Designing an antibody Fv against an AsnC family regulator

The target, an AsnC family transcriptional regulator from the Terrabacteria group (possibly a single domain): MAVTAVVLLKLEPGKARQAIQRIGRVVGVREAHVITGPWDGICMAEARDLSALGSLVISKIQRVDGVEDTLTCLVV

The starting antibody Fv: VH: QVQLKESGPGILQPSQTLSLTCSFSGFDSSFLSEGVSWIRQPSGKGLEWLAHIYQFDNEAYNPSLKSRLKISKDTSNNQVFLKITSVDTADTATYYCVQKRMRYWGQGTSVTVSS VL: DIVLTQSPGSLAVSLGQRATISCRASESLVDNGRKYLHWYQQKPGQPPKLLIYRASRRASGIPDRFSGSGSRTDFTLTINPVEADDVATYYCQQDDKKPYTFGAGTKLEIK

Here is the predicted structure of the unmutated complex.
Amino acid sequence: MAVTAVVLLKLEPGKARQAIQRIGRVVGVREAHVITGPWDGICMAEARDLSALGSLVISKIQRVDGVEDTLTCLVV
Amino acid sequence: QVQLKESGPGILQPSQTLSLTCSFSGFDSSFLSEGVSWIRQPSGKGLEWLAHIYQFDNEAYNPSLKSRLKISKDTSNNQVFLKITSVDTADTATYYCVQKRMRYWGQGTSVTVSS
Amino acid sequence: DIVLTQSPGSLAVSLGQRATISCRASESLVDNGRKYLHWYQQKPGQPPKLLIYRASRRASGIPDRFSGSGSRTDFTLTINPVEADDVATYYCQQDDKKPYTFGAGTKLEIK
Repeated sequence: MAVTAVVLLKLEPGKARQAIQRIGRVVGVREAHVITGPWDGICMAEARDLSALGSLVISKIQRVDGVEDTLTCLVV
Repeated sequence: QVQLKESGPGILQPSQTLSLTCSFSGFDSSFLSEGVSWIRQPSGKGLEWLAHIYQFDNEAYNPSLKSRLKISKDTSNNQVFLKITSVDTADTATYYCVQKRMRYWGQGTSVTVSS
Repeated sequence: DIVLTQSPGSLAVSLGQRATISCRASESLVDNGRKYLHWYQQKPGQPPKLLIYRASRRASGIPDRFSGSGSRTDFTLTINPVEADDVATYYCQQDDKKPYTFGAGTKLEIK
């Protein structure tokens, strides 16, 4: 059964737009946006299970240049 | 503020299982996404990464020790555990738990495997 | 495993002078423009303390006299000017590929 998460992002100043564009191209990411408020970006991630979701965040999203920090929130 | 505190047996005998606990307090909301590592350091020696566990139970182990290591967590109590089976004197070290890509370190817990 | 070779193993530097510590990786630590090399300071009886992350960024509370540089396989920690409080062992560390690995350390002394 597929799982969906909202991933909140802290983004390096000056790299936010580029980082969001690259995140939006990651397989499993449905959309990504720069936002206002205490977090700099948001994306919607989808995976087949929790293990795959963890791998998507760790191995893909977190490795994009400009991503400083992430918070993964499961959609229930 | 984020604080990590290791606890362990202090002294144990060869062939026993070393059990370590890392307890967290004051963590921010991103703490769980990045997971926790265990690192050890024999007295006067360098640092050796042992294992890591992520938010969704993804585990990674140092291959040189993998057969003897087990990392696990209890998310509801904000604890991470490490077991090392069949210890010997080479396992004598200070053991650290670390978080947020090794930015936050506990004070360490000393473990001696006496012969 | 990625091997990190630090040089020198130890150095003695006069107060007010520059100290330079090298870390060479057995393979590139750059992926997607991000550098996966970090520097730590460790004083006796204390855990390591993060100084520099991603090769060149100072951690919070770290003074300007610490700086990092380098890319691919060759990285440098510079302490300028050296102060008495800087007597410690310095480690480089990579988190590009598991197992995460550390250099053997460089001991800094005041001469």

Numbering runs sequentially along each chain, following no antibody scheme. The heavy-chain loops meet a helical stretch of the target from Leu50 to Ile58 and a strand from Glu68 to Thr72. The light-chain loops face target Gln62 to Glu68, along with Glu12. All structures and binding changes here are computed predictions, not measurements. Each variant is compared with the parent sequence, the best design so far.

1. Problem: Heavy-chain Ser30Tyr with light-chain Asp96Leu: keep or toss? Solution: Toss; predicted binding worsens. Tyr30 trades a hydrogen bond to target Asp69 for packing on Leu71. Leu96 keeps a backbone hydrogen bond to target Arg63 but cannot form the salt bridge, and light-chain Asp31 loses its bridge too. Leaving Arg63 without these acidic partners is a plausible cost.

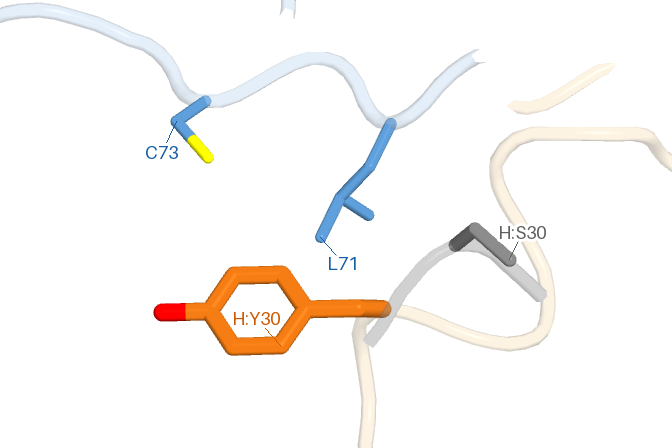
Heavy-chain Ser30Tyr near target Leu71 and Cys73, with the old binder laid onto the new pose, the old side chain gray, the new orange and target residues blue. The close-ups each come from a single predicted structure, whose polar contacts are dashed; the discussion ignores those that don't recur across predictions.

2. Problem: After heavy-chain Ser33Trp/Tyr54Ile, does the Fv bind more or less avidly? Solution: Far less avidly, the prediction suggests. In the parent, Ser33 hydrogen-bonds to the backbone of target Thr72, and Tyr54 rests on target Ile58. Tryptophan may be too bulky beside the strand, but the variant has no reliable pose to inspect.

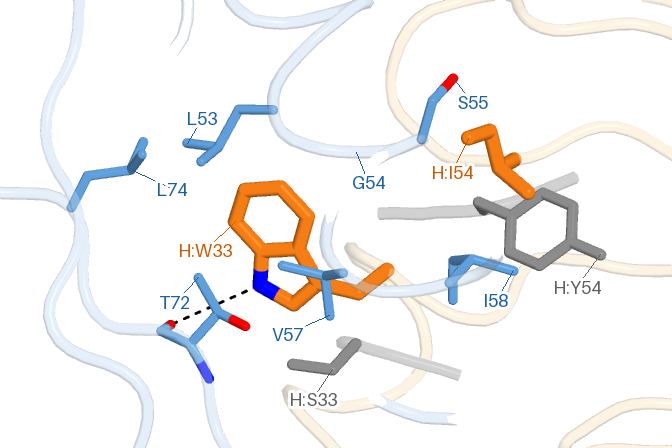
Heavy-chain Ser33Trp/Tyr54Ile with target residues including Ile58 and Thr72.

3. Problem: Up, down or flat: where does light-chain Asp31Glu/Asn32Tyr send binding? Solution: Sharply down, as modelled. In the parent, Asp31 pairs with target Arg63, while Asn32 only grazes Arg22, Arg63 and Asp65. Glutamate preserves the charge, so extra length or the neighboring ring may be responsible; the placement is too uncertain to tell.

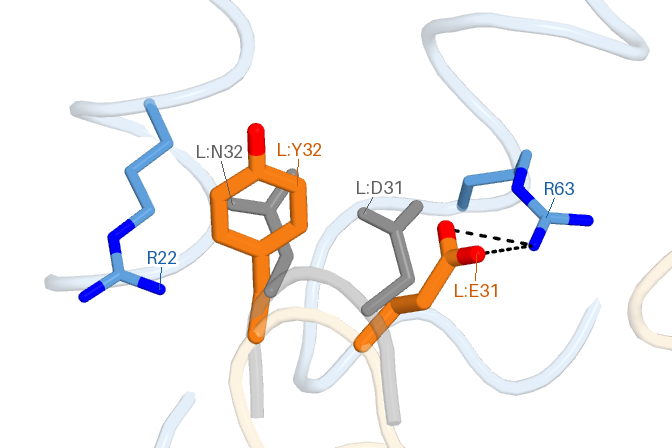
Light-chain Asp31Glu/Asn32Tyr with target Arg22 and Arg63.

4. Problem: Good or bad for binding: heavy-chain Leu32Trp/Ser33Asp? Solution: Good, by prediction, and this becomes the parent sequence. Asp33 retains serine's bond to the target Thr72 backbone, adds hydrogen bonds to Thr70 and Thr72, and nestles against Thr70 to Thr72. Its own backbone bonds to target Gln62. A short carboxylate is a natural partner for threonine hydroxyls. Neither residue at position 32 steadily touches the target, though tryptophan could help indirectly.

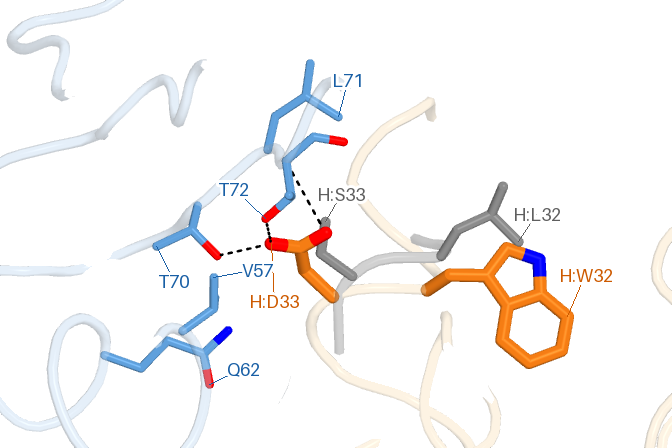
Heavy-chain Leu32Trp/Ser33Asp with target Gln62, Thr70, Leu71 and Thr72.

5. Problem: Heavy-chain Asp33His with light-chain Asp95Gly: keep or toss? Solution: Toss; computed binding falls steeply. His33 merely leans on target Leu71, and the hydrogen-bond network is gone. Position 95 only brushes target Arg63 either way, so the lost network is the likelier cause.

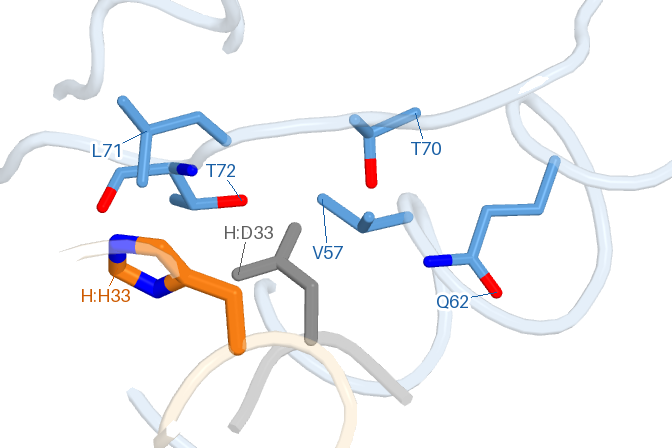
Heavy-chain Asp33His with target Gln62, Thr70, Leu71 and Thr72.

6. Problem: After light-chain Arg34Ala/Arg54Ala, is binding more or less avid? Solution: Less avid, the model suggests. Arg34 donates hydrogen bonds to the target backbone at Gln62, Val64 and Val67, whereas alanine just touches Asp65. Ala54 gives up the salt bridge to target Glu68. New packing by heavy-chain Tyr54 and Phe56 apparently cannot compensate.

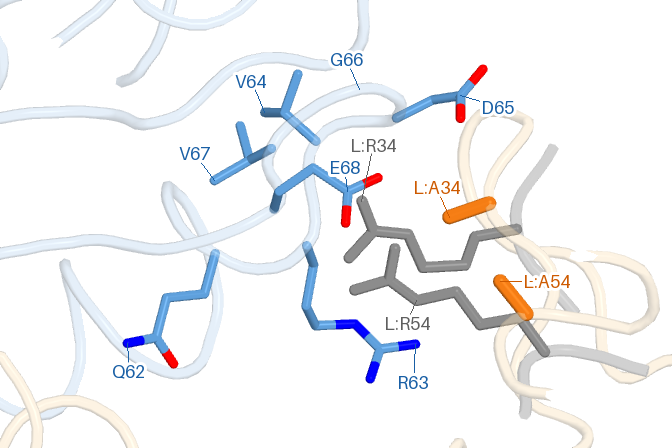
Light-chain Arg34Ala/Arg54Ala with target Gln62 through Glu68.

7. Problem: Up, down or flat: how does heavy-chain Glu34Ser/Gln55Leu affect binding? Solution: Up, in the prediction, so both swaps enter the parent sequence. Ser34 makes no steady contact but removes a negative charge near target Asp69. Where Gln55 hardly reaches target Thr72, Leu55 packs against it and target Ile58. Reduced repulsion, added nonpolar contact or both could explain the gain.

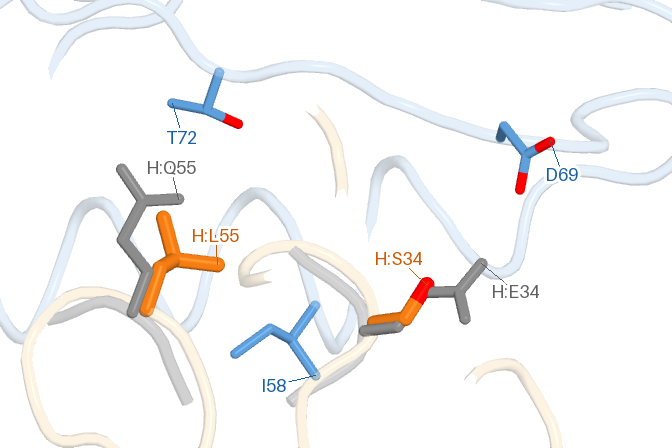
Heavy-chain Glu34Ser/Gln55Leu with target Ile58, Asp69 and Thr72.

8. Problem: Good or bad for binding: heavy-chain Asp33Val/Lys100His? Solution: Very bad, as computed, with no dependable pose. Valine lacks the oxygens that Asp33 offers target Thr70 and Thr72. Histidine, shorter and mostly neutral, is probably a poor substitute for Lys100 in its salt bridge to target Asp69.

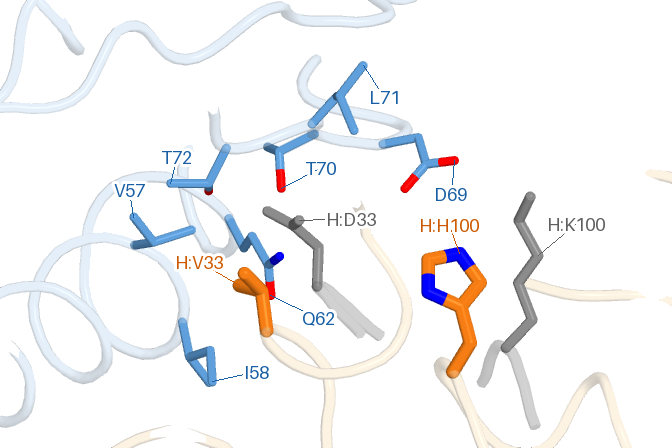
Heavy-chain Asp33Val/Lys100His with target residues including Asp69, Thr70 and Thr72.

9. Problem: Heavy-chain Phe56Tyr with light-chain Asp31Gly: keep or toss? Solution: Toss; modelled binding weakens. Tyr56 still packs against target Leu50, Leu53 and Thr72 but loses Gly54. Gly31 forfeits the salt bridge to target Arg63. Either the lost charge pair or a hydroxyl in a greasy patch could matter.

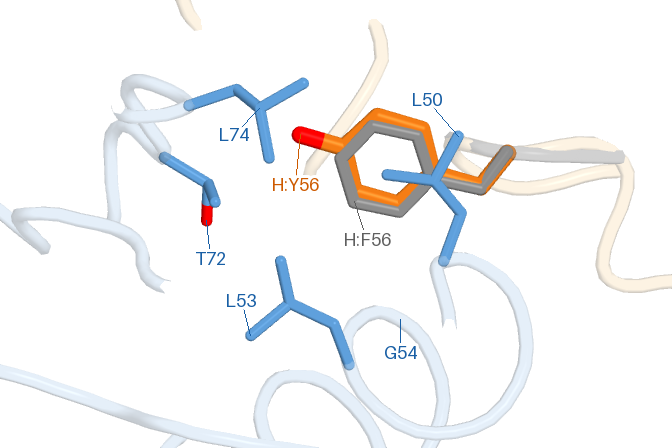
Heavy-chain Phe56Tyr with target Leu50, Leu53, Gly54, Thr72 and Leu74.

10. Problem: After heavy-chain Phe56Tyr with light-chain Arg34Tyr/Tyr36Phe/Arg54Lys, does the Fv bind more or less avidly? Solution: Much less avidly, by prediction. Tyr56 again loses target Gly54, and Tyr34 merely rests on target Arg63 in place of arginine's backbone bonds. Phe36 preserves packing on Arg63, and light-chain position 54 makes only glancing contact before and after. Losing Arg34 is a reasonable suspect, though it is not isolated.

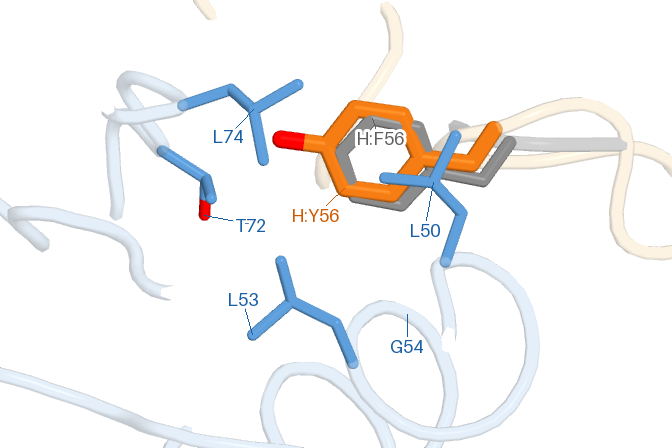
Heavy-chain Phe56Tyr with target residues including Leu50, Leu53 and Gly54.

11. Problem: Up, down or flat for binding: heavy-chain Asp33Tyr with light-chain Tyr36Asp? Solution: Far down, the model says, and it cannot place the Fv with confidence. A large ring probably fits poorly where Asp33 meets the target threonines. Asp36 offers a charge that might suit target Arg63, but removes the ring that packs against it.

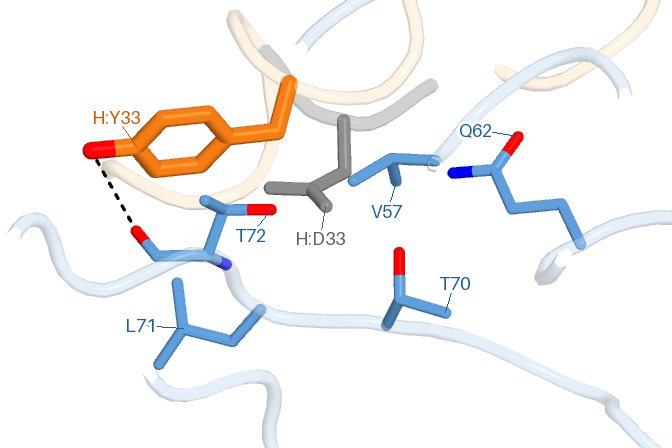
Heavy-chain Asp33Tyr with target Gln62, Thr70, Leu71 and Thr72.

12. Problem: Good or bad for binding: heavy-chain Ser29Tyr with light-chain Asp96Trp? Solution: Bad, according to the prediction. Tyr29 touches target Leu71, as serine does. Trp96 keeps the backbone bond and packs on target Arg63, which gains hydrogen bonds with light-chain Tyr36 and Asp95. However, the salt bridges from light-chain positions 96 and 31 vanish, suggesting that Arg63 prefers charged partners.

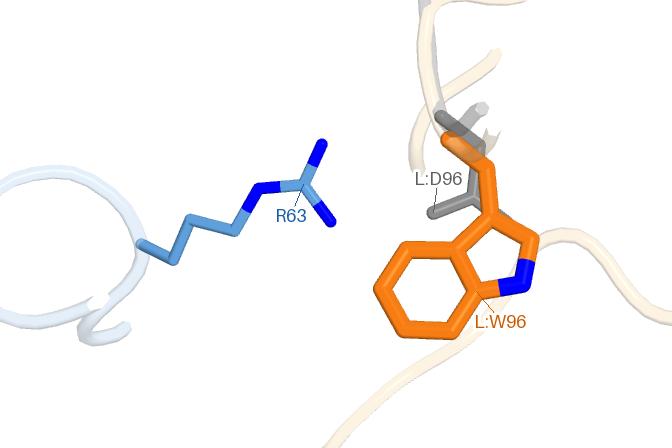
Light-chain Asp96Trp with target Arg63.

13. Problem: Heavy-chain Ser29Leu/Asn58Ile/Arg101Lys with light-chain Tyr100Trp: keep or toss? Solution: Keep; predicted binding improves, giving a new parent sequence. Leu29 presents a nonpolar surface to target Leu71. Heavy-chain Ile58 keeps the packing on target Gly54 and Ile58 but drops a hydrogen bond to Ser55. Lys101 loses arginine's bonds to target Glu68 and Asp69, and light-chain position 100 has no steady contact either way. Better hydrophobic matching may outweigh the losses, but the contacts alone do not explain the gain.

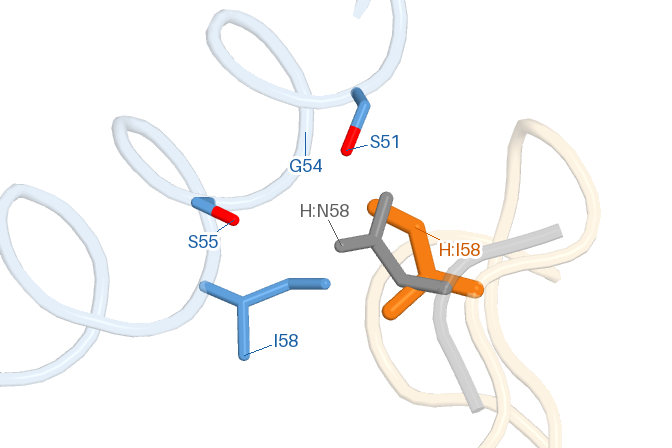
Heavy-chain Asn58Ile with target Ser51, Gly54, Ser55 and Ile58.

14. Problem: After heavy-chain Phe56Ile with light-chain Arg34Asn/Arg57Tyr/Asp96Ser, is binding more or less avid? Solution: Far less avid, as modelled. Ile56 retains target Gly54 but loses Leu50 and Leu53. Asn34 bonds to the target backbone at Val64 instead of Gln62 and Val67. Tyr57 exchanges a salt bridge with target Glu12 for a hydrogen bond and packing, while Ser96 loses the bridge to Arg63. Heavy-chain Ser30 and Leu55 also lose contacts, so the damage may be shared.

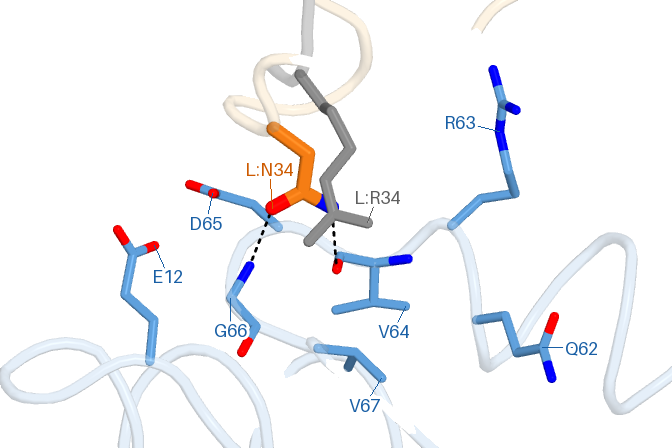
Light-chain Arg34Asn with target Glu12 and Gln62 through Val67.

15. Problem: Up, down or flat for binding: heavy-chain Asp33Thr/Tyr54Asp/Ile58Asp with light-chain Asp96Val? Solution: Steeply down, in the prediction, with no trustworthy pose. The swaps remove the carboxylates that serve the target threonines and Arg63. They also put charges where nonpolar surfaces cover target Ile58, which is likely unfavorable.

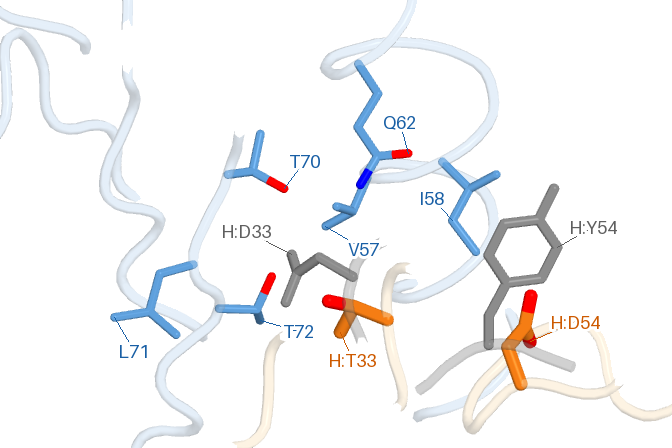
Heavy-chain Asp33Thr/Tyr54Asp with target residues including Ile58, Thr70 and Thr72.

The best design overall is variant 13: VH: QVQLKESGPGILQPSQTLSLTCSFSGFDLSFWDSGVSWIRQPSGKGLEWLAHIYLFDIEAYNPSLKSRLKISKDTSNNQVFLKITSVDTADTATYYCVQKKMRYWGQGTSVTVSS VL: DIVLTQSPGSLAVSLGQRATISCRASESLVDNGRKYLHWYQQKPGQPPKLLIYRASRRASGIPDRFSGSGSRTDFTLTINPVEADDVATYYCQQDDKKPWTFGAGTKLEIK

It carries heavy-chain Ser29Leu/Leu32Trp/Ser33Asp/Glu34Ser/Gln55Leu/Asn58Ile/Arg101Lys and light-chain Tyr100Trp. Its interface is modelled with confidence, and its predicted binding is far better than that of the starting Fv.

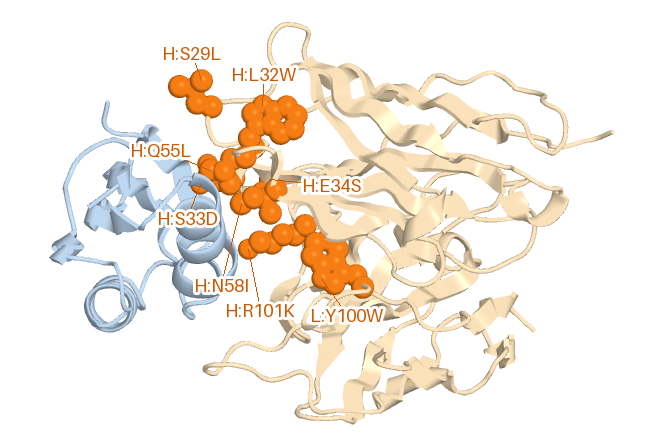
The final complex, with the target pale blue, the binder pale orange and side chains that differ from the start as orange spheres.

What does this target want? Because swaps always come in groups, the preferences are inferences. On the heavy chain, the predictions favor a short acid at position 33 for target Thr70 and Thr72, and Lys100 opposite target Asp69. They also favor hydrophobic cover: Phe56 on target Leu50 and Leu53, Tyr54, Leu55 and Ile58 around target Ile58, and Leu29 on target Leu71.

On the light chain, the predictions favor Asp31 and Asp96 pairing with target Arg63, and an aromatic ring at position 36 against it. Arg34 suits the target backbone at Gln62 and Val67, while Arg54 and Arg57 complement target Glu68 and Glu12. The predictions argue against bulky or nonpolar residues at heavy-chain position 33, an acid at heavy-chain position 34, charges against the hydrophobic helix, and trading the salt bridges to Arg63 for packing.